# Designing a minibinder for a DUF2914 domain-containing protein

The target is a DUF2914 domain-containing protein from Gallaecimonas.

Target sequence: MGLALPALAQDLQLARSLLCRDVVQREPAGIIEAEQLPAGVDKLVLFTEIKDGSGQKVHHRWYHNGELQADVALRIGADRWRTWSEKKVSPGQWRLEVLNDGGDLLYQRTLTLGPVESPSP

Starting binder: MNSAYLEVTLRNIKTGKEVTVKVPVASSFYNDDDDFLEPMIQVEDENGKDYNFLVTYYSKSGEFYVSLVNEKDIIVKSAKLKR

The two are predicted to dock like this:
Amino acid sequence: MGLALPALAQDLQLARSLLCRDVVQREPAGIIEAEQLPAGVDKLVLFTEIKDGSGQKVHHRWYHNGELQADVALRIGADRWRTWSEKKVSPGQWRLEVLNDGGDLLYQRTLTLGPVESPSP
Amino acid sequence: MNSAYLEVTLRNIKTGKEVTVKVPVASSFYNDDDDFLEPMIQVEDENGKDYNFLVTYYSKSGEFYVSLVNEKDIIVKSAKLKR
Repeated sequence: MGLALPALAQDLQLARSLLCRDVVQREPAGIIEAEQLPAGVDKLVLFTEIKDGSGQKVHHRWYHNGELQADVALRIGADRWRTWSEKKVSPGQWRLEVLNDGGDLLYQRTLTLGPVESPSP
Repeated sequence: MNSAYLEVTLRNIKTGKEVTVKVPVASSFYNDDDDFLEPMIQVEDENGKDYNFLVTYYSKSGEFYVSLVNEKDIIVKSAKLKR
């Protein structure tokens, strides 16, 4: 037990976290609110706007059918910051996560792209 | 300016094989008051292999940097801005 009180870290705030088809002039375009998408969608963007996180990082994780596809740390350069990750996607279940530098989950989204062939026992 | 890309040469350090990919950066050239822009952008090479790039643009210098995300045996050998 230390004598120093734990500092209350200024946690970043996730002001926006959303999926979209593209980013134009640093804003999302083609915002996706559905949890089921047709198979013709071949790219997705995980767009995040962060407040009060300057000097920290935000993490984007992409899973396809339970398998990690990307885990990227994105720097935050100001008190109001927009950043994103974009990936080619294929049919199946996608899970997207946004985490702070401490590993706390800030946002999770699951969606299904096109028909998914499941193995049968 | 809107058709700009980085011509990025990658080298597999185990096999010595090289591949060149184009990373689009046109949206990264829009004026912005922020000191930098650093998205992750995935591109595919001619053989269908996907590469996740962390693409950094510094507004004051106008310079781009790239690095690979989640690749152990592949390094960025060069990156050249093309307009």

All structures and binding changes described here are computational predictions, not experimental observations.

## Design 1

Q: Binder Glu38 packs against target Arg75 and forms a salt bridge with it, while binder Ile41 rests on target Glu86. What does p.Glu38Asn + p.Ile41Arg do?

A: Computed binding goes down sharply, and the starting design stays. No reliable bound structure emerges. Losing the salt bridge may contribute, but the two substitutions cannot be separated here.

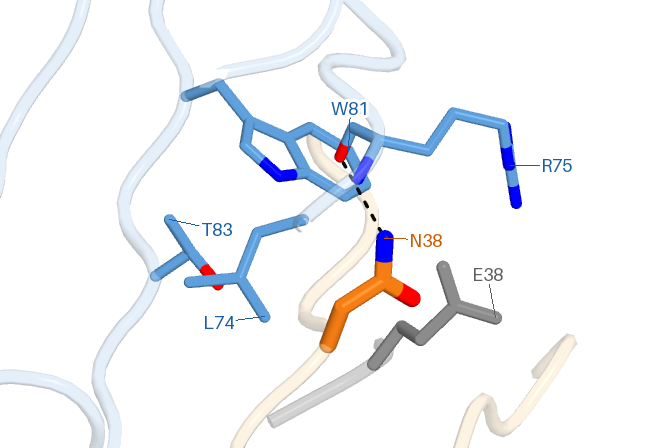
Binder p.Glu38Asn beside target Leu74, Arg75, Trp81 and Thr83, with the old side chain gray, the new one orange and target residues blue. Throughout, dashed lines are the polar contacts of just the one model drawn; only those that persist from model to model count as bonds in the text.

## Design 2

Q: Binder Asp34 pairs with target Arg26 and touches Trp81, Pro39 lies on target Trp84, and Asn52 hydrogen-bonds to the target's Gln69 backbone. How does p.Asp34Tyr + p.Pro39Ala + p.Asn52Asp fare?

A: It comes out ahead in the prediction and becomes the current lead. Tyr34 packs against target Ala78 and Trp81, Ala39 still meets Trp84, and Asp52 forms a salt bridge with Lys87. The aromatic packing, the new charge pair or relief from a proline in a strand could each help.

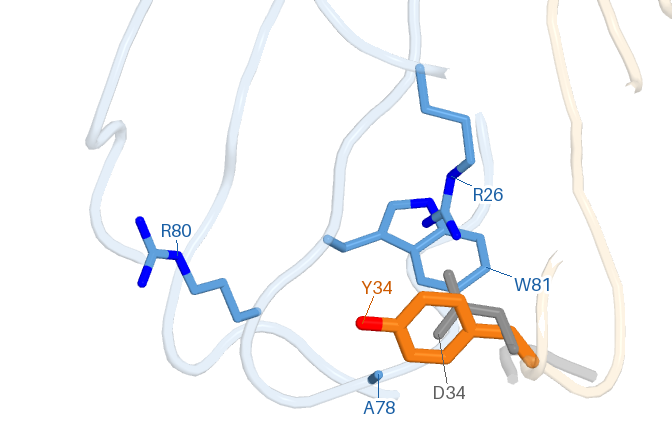
Binder p.Asp34Tyr near target Arg26, Ala78, Arg80 and Trp81.

## Design 3

Q: Besides its salt bridge, binder Glu38 now hydrogen-bonds to the backbone of target Arg75 and, through its own backbone, to Thr83. What about p.Glu38Asn alone?

A: Computed binding goes down, so Design 2 stays. Asn38 keeps those hydrogen bonds and adds side-chain bonds to target Trp81 and Thr83. In this setting, they apparently do not repay the lost charge pairing and packing with Arg75.

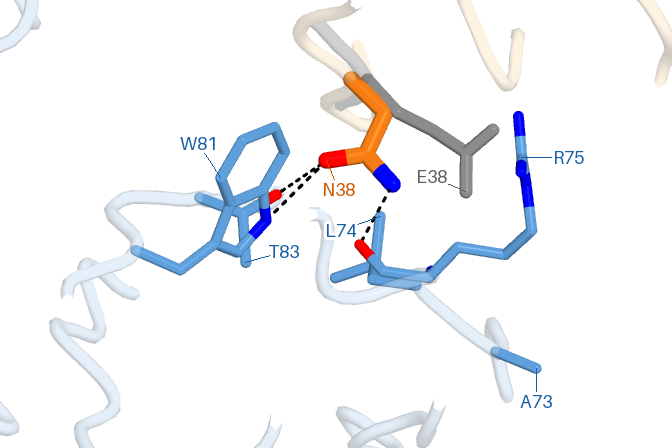
Binder p.Glu38Asn near target Arg75, Trp81 and Thr83.

## Design 4

Q: Binder Asp32 has no stable partner, while Phe36 sits against target Arg75, Gly77 and Trp81. Where does p.Asp32Glu + p.Phe36Tyr land?

A: It scores below the current lead and is dropped. Glu32 also has no partner, and Tyr36 touches the same three residues. The added hydroxyl might be unwelcome, but the contacts do not explain the decline.

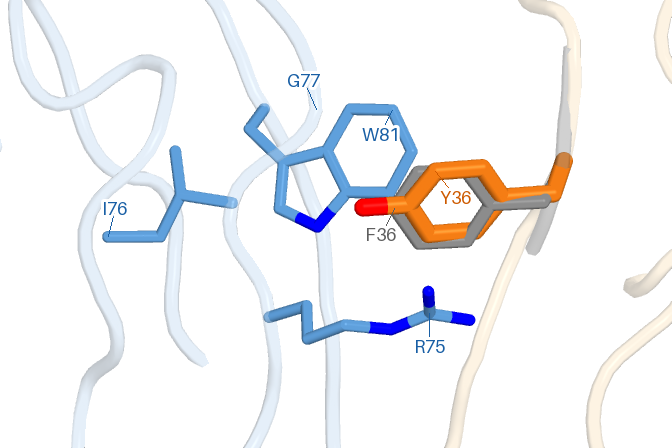
Binder p.Phe36Tyr beside target Arg75, Gly77 and Trp81.

## Design 5

Q: Binder Tyr34 packs against target Ala78 and Trp81, and Glu38 and Glu44 pair with target Arg75 and Lys88, respectively. What follows from p.Tyr34Arg + p.Glu38Asp + p.Glu44Arg?

A: The variant comes out behind in the prediction and is set aside. Arg34 touches target Trp81 and bonds to the Arg80 backbone, and Asp38 preserves the salt bridge. Arg44 puts a positive charge against target Lys88, replacing an attraction with a likely repulsion.

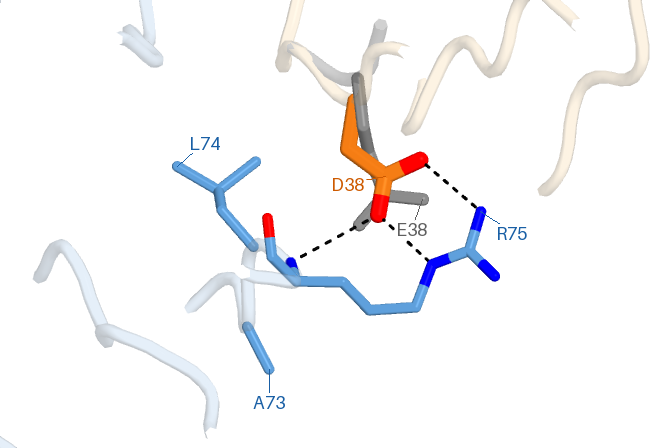
Binder p.Glu38Asp beside target Ala73, Leu74 and Arg75.

## Design 6

Q: Binder Asn70 touches target Ala70 and bonds to the Gln69 backbone, whereas binder Asp32 and Lys80 make no lasting contact. How does p.Asp32Pro + p.Asn70Ser + p.Lys80Tyr compare?

A: Computed binding goes down, and Design 2 remains. None of the new residues engages the target. Serine may be too short to replace Asn70, though proline could also alter the binder's loop.

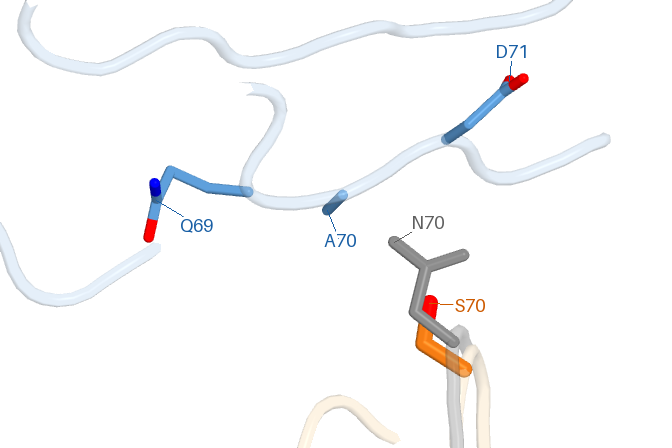
Binder p.Asn70Ser near target Gln69, Ala70 and Asp71.

## Design 7

Q: Binder Tyr34 and Phe36 both meet target Trp81, and Asn70 contacts target Gln69 and Ala70. What happens with p.Tyr34Ser + p.Phe36Gln + p.Asn70Phe?

A: It scores far below the current lead and is discarded, with its placement on the target uncertain. Swapping two rings for polar side chains plausibly removes the cover over Trp81, although bulky Phe70 may also matter.

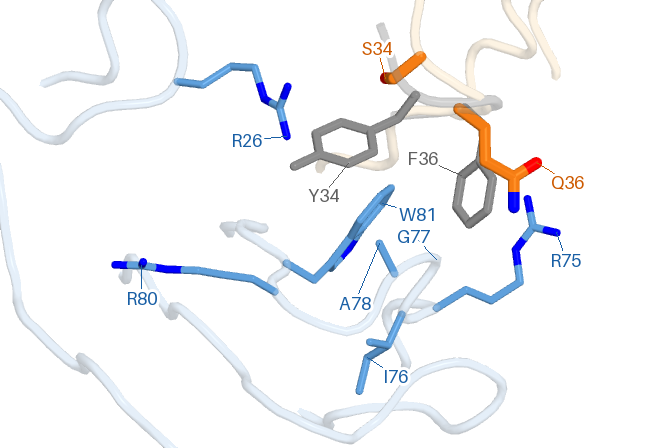
Binder p.Phe36Gln and p.Tyr34Ser, laid onto the earlier design's pose, near target Arg75, Gly77, Ala78 and Trp81.

## Design 8

Q: Binder Leu37 only grazes target Arg26, Trp81 and Arg82. What is the effect of p.Leu37Ala?

A: Computed binding goes up, making this the current lead. Ala37 just brushes target Trp81. Elsewhere, binder Ser28 and Tyr30 gain contacts with target Arg26, and binder Asp50 pairs with target Lys88. Trimming a little-used side chain may let the neighbouring loop settle closer.

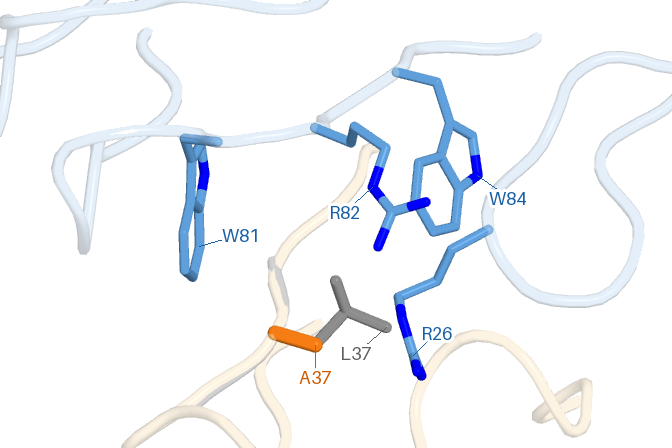
Binder p.Leu37Ala near target Arg26, Trp81, Arg82 and Trp84.

## Design 9

Q: Binder Ala26 has no consistent contact, and Glu38 still engages target Arg75 and Thr83. How does p.Ala26Lys + p.Glu38Asn turn out?

A: It comes out ahead in the prediction, and both substitutions carry forward. Lys26 forms salt bridges with target Asp22 and Glu86, while Asn38 hydrogen-bonds to Thr83 and the Arg75 backbone. Binder Leu54 also reaches target Val72. Since p.Glu38Asn alone lost ground in Design 3, Lys26 is the likelier source of the gain, though Ala37 may have changed what suits position 38.

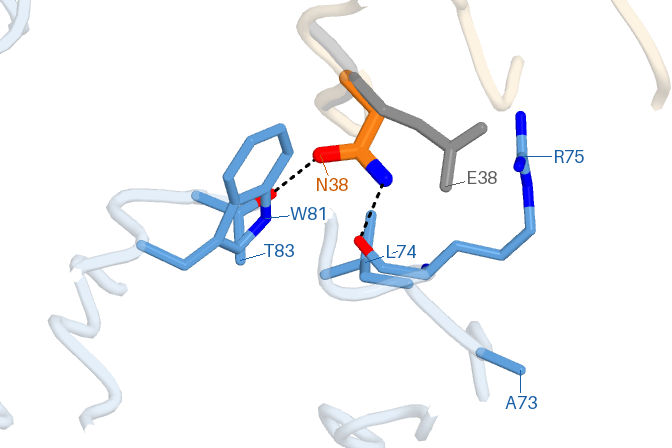
Binder p.Glu38Asn beside target Leu74, Arg75, Trp81 and Thr83.

## Design 10

Q: Binder Asn38 bonds to target Arg75 and Thr83, and Asp52 pairs with target Lys87. What does p.Asn38Arg + p.Asp52Asn bring?

A: Computed binding goes down steeply, leaving Design 9 in place. No dependable complex is predicted. Arg38 would bring positive charge near target Arg75, and Asn52 cannot form a salt bridge, so both changes may spoil the electrostatic match.

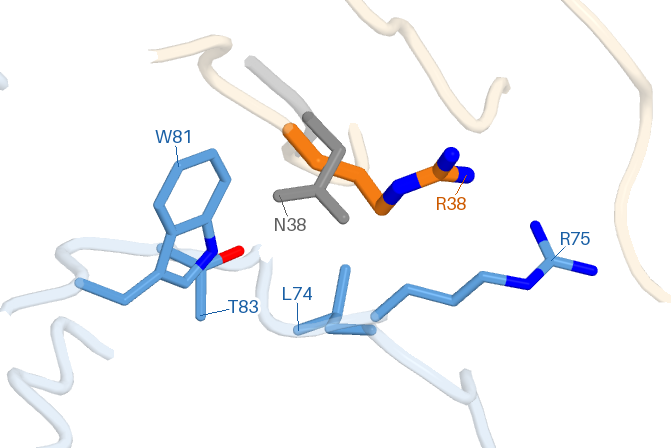
Binder p.Asn38Arg near target Leu74, Arg75, Trp81 and Thr83.

## Design 11

Q: Binder Ser28 bonds to the backbone of target Gln25 and Arg26 and touches Trp84, while Glu44 and Asp50 both pair with target Lys88. What of p.Ser28Ile + p.Glu44Ala + p.Asp50Ile?

A: It falls far behind in the prediction and is not kept. The binding geometry is unresolved. These nonpolar side chains can supply neither serine's hydrogen bonds nor the charges facing Lys88, probably loosening two separate sites.

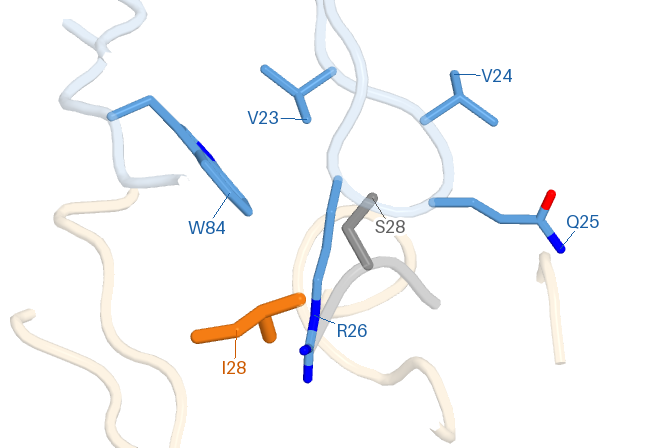
Binder p.Ser28Ile near target Gln25, Arg26 and Trp84.

## Design 12

Q: Binder Met40 packs against target Ala70, Val72, Ser85 and Lys87, and its backbone pairs with Trp84 and Glu86. Binder Ile41 touches target Glu86, and Gln42 contacts Lys87 and Lys88. How does p.Met40Arg + p.Ile41His + p.Gln42Glu do?

A: It scores far below the current lead and is dropped, with no trustworthy bound arrangement. A likely contributor is Arg40, which would push a charge into a partly nonpolar site beside target Lys87.

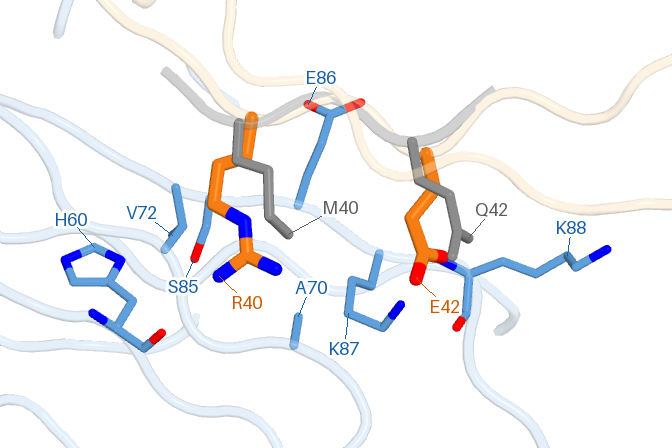
Binder p.Met40Arg and p.Gln42Glu, laid onto the earlier design's pose, near target Ala70, Val72, Lys87 and Lys88.

## Design 13

Q: Binder Ala37 skims target Arg26 and Trp81, Asn38 bonds to Arg75 and Thr83, and Gln42 lies along Lys87 and Lys88. What results from p.Ala37Asp + p.Asn38Gln + p.Gln42Glu?

A: Computed binding goes down, so Design 9 stays. Asp37 and Glu42 gain salt bridges with target Arg26 and Lys87, respectively. However, Gln38 lacks the side-chain bond to Thr83, and binder Ser28 loses contacts with target Arg26 and Trp84. Those losses may outweigh the added charge pairs.

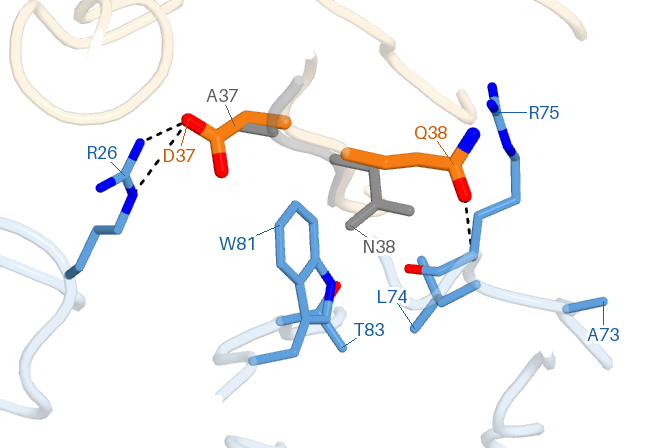
Binder p.Asn38Gln and p.Ala37Asp near target Arg26, Arg75, Trp81 and Thr83.

## Design 14

Q: Binder Asn38 bonds to target Thr83 and Arg75, Asp50 pairs with Lys88, and Tyr58 hydrogen-bonds to Arg75. Where does p.Asn38His + p.Asp50Glu + p.Tyr58Phe stand?

A: It comes out far behind in the prediction and is set aside. His38 packs against target Leu74 and Arg75 but loses the side-chain bond to Thr83. Glu50 and Phe58 hold no steady contact, and the binder loop around Ser28 changes partners. Side-chain length and the tyrosine hydroxyl may both matter.

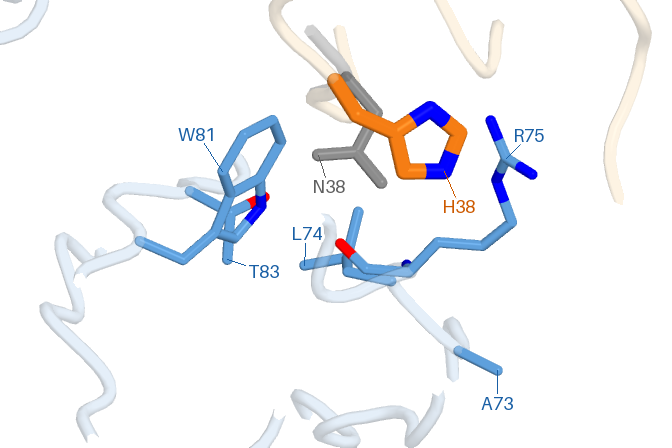
Binder p.Asn38His beside target Leu74, Arg75 and Thr83.

## Design 15

Q: Binder Phe29 has no regular partner, Asn31 lightly touches target Arg26, and Phe36 covers Arg75, Gly77 and Trp81. What does p.Phe29Tyr + p.Asn31Ile + p.Phe36Met yield?

A: Computed binding goes down greatly, and Design 9 remains. Tyr29 meets target Gln25, Ile31 finds no partner, and Met36 misses Gly77. Binder Ser28 also loses hydrogen bonds. A disturbed loop or the loss of a flat ring could be responsible.

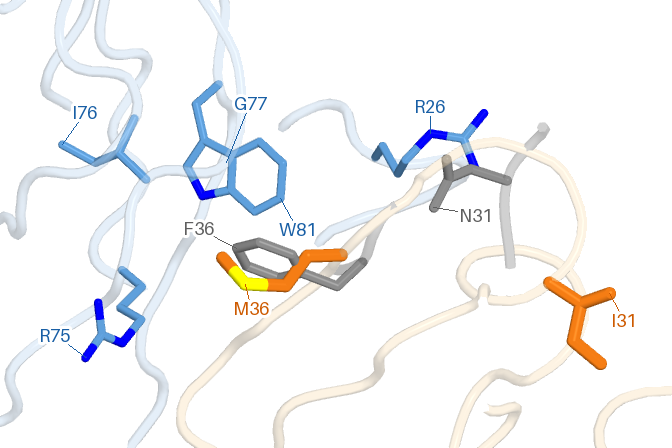
Binder p.Phe36Met and p.Asn31Ile near target Arg26, Arg75, Gly77 and Trp81.

## Design 16

Q: Binder Asn31 brushes target Arg26, Tyr34 contacts Ala78, Arg80 and Trp81, and binder Arg83 has no lasting contact. How does p.Asn31Val + p.Tyr34Ile + p.Arg83Gln fare?

A: It scores above Design 9 and becomes the current lead. Val31 packs against target Arg26, Ile34 retains only Trp81, and Gln83 remains unengaged. Binder Lys26 loses its bridge to target Glu86. Nonpolar packing by the loop may help, as may removing a positive charge from a binder facing many basic residues.

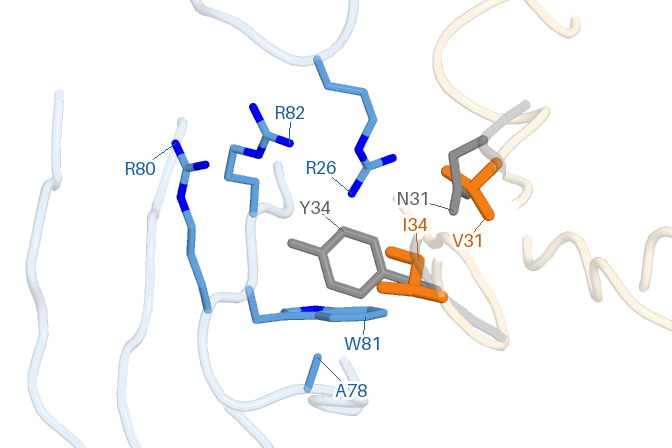
Binder p.Tyr34Ile and p.Asn31Val near target Arg26, Ala78 and Trp81.

## Design 17

Q: Binder Ile41 now makes only slight contact with target Glu86. What does p.Ile41Arg do by itself?

A: Computed binding goes down, and the substitution is not kept. Arg41 does form a salt bridge with Glu86, so the contacts alone do not explain this. Branched isoleucine may support the binder's strand better.

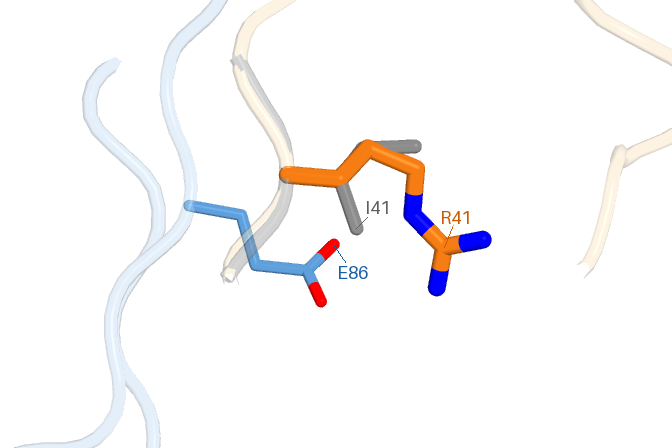
Binder p.Ile41Arg beside target Glu86.

## What the predictions favor

Design 16 is the overall best, with predicted binding far above the start. It carries the substitutions of Designs 2, 8, 9 and 16, with Ile34 replacing Tyr34.

Final binder: MNSAYLEVTLRNIKTGKEVTVKVPVKSSFYVDDIDFANAMIQVEDENGKDYDFLVTYYSKSGEFYVSLVNEKDIIVKSAKLKQ

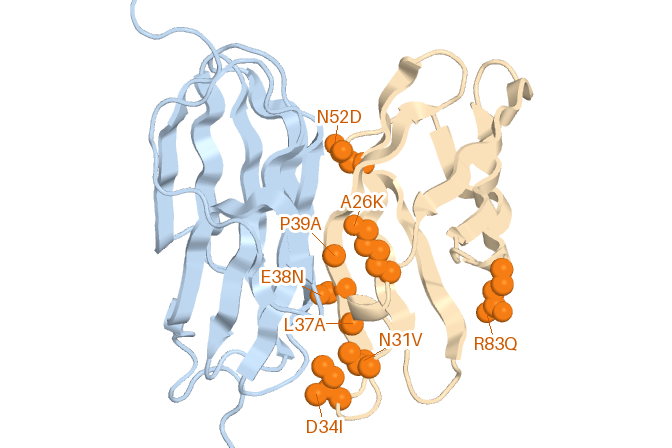
The whole final complex, with the target pale blue, the binder pale orange and side chains that differ from the start as orange spheres.

The predictions favor a binder strand paired with the target's backbone at Trp84 and Glu86, with nonpolar Met40 against target Ala70 and Val72. Binder Leu54 and Val69 add packing on Val72. Target Trp81 is covered by Phe36 and a hydrophobic residue at binder position 34, while small alanines suit positions 37 and 39.

Around this core, the favored design sets acidic Glu44, Asp50 and Asp52 against target Lys87 and Lys88, and Lys26 against target Asp22. Binder Ser28, Asn38 and Tyr58 supply hydrogen bonds, and Val31 packs against target Arg26. Glutamate at 38 outperforms asparagine in their only direct comparison.

The predictions argue against positive charges facing target Arg75, Lys87 or Lys88, against replacing Phe36, and against stripping the polar anchors, although these lessons come mostly from combined substitutions. Arginine at binder position 41 is disfavored even alone, showing that an extra salt bridge need not improve predicted binding.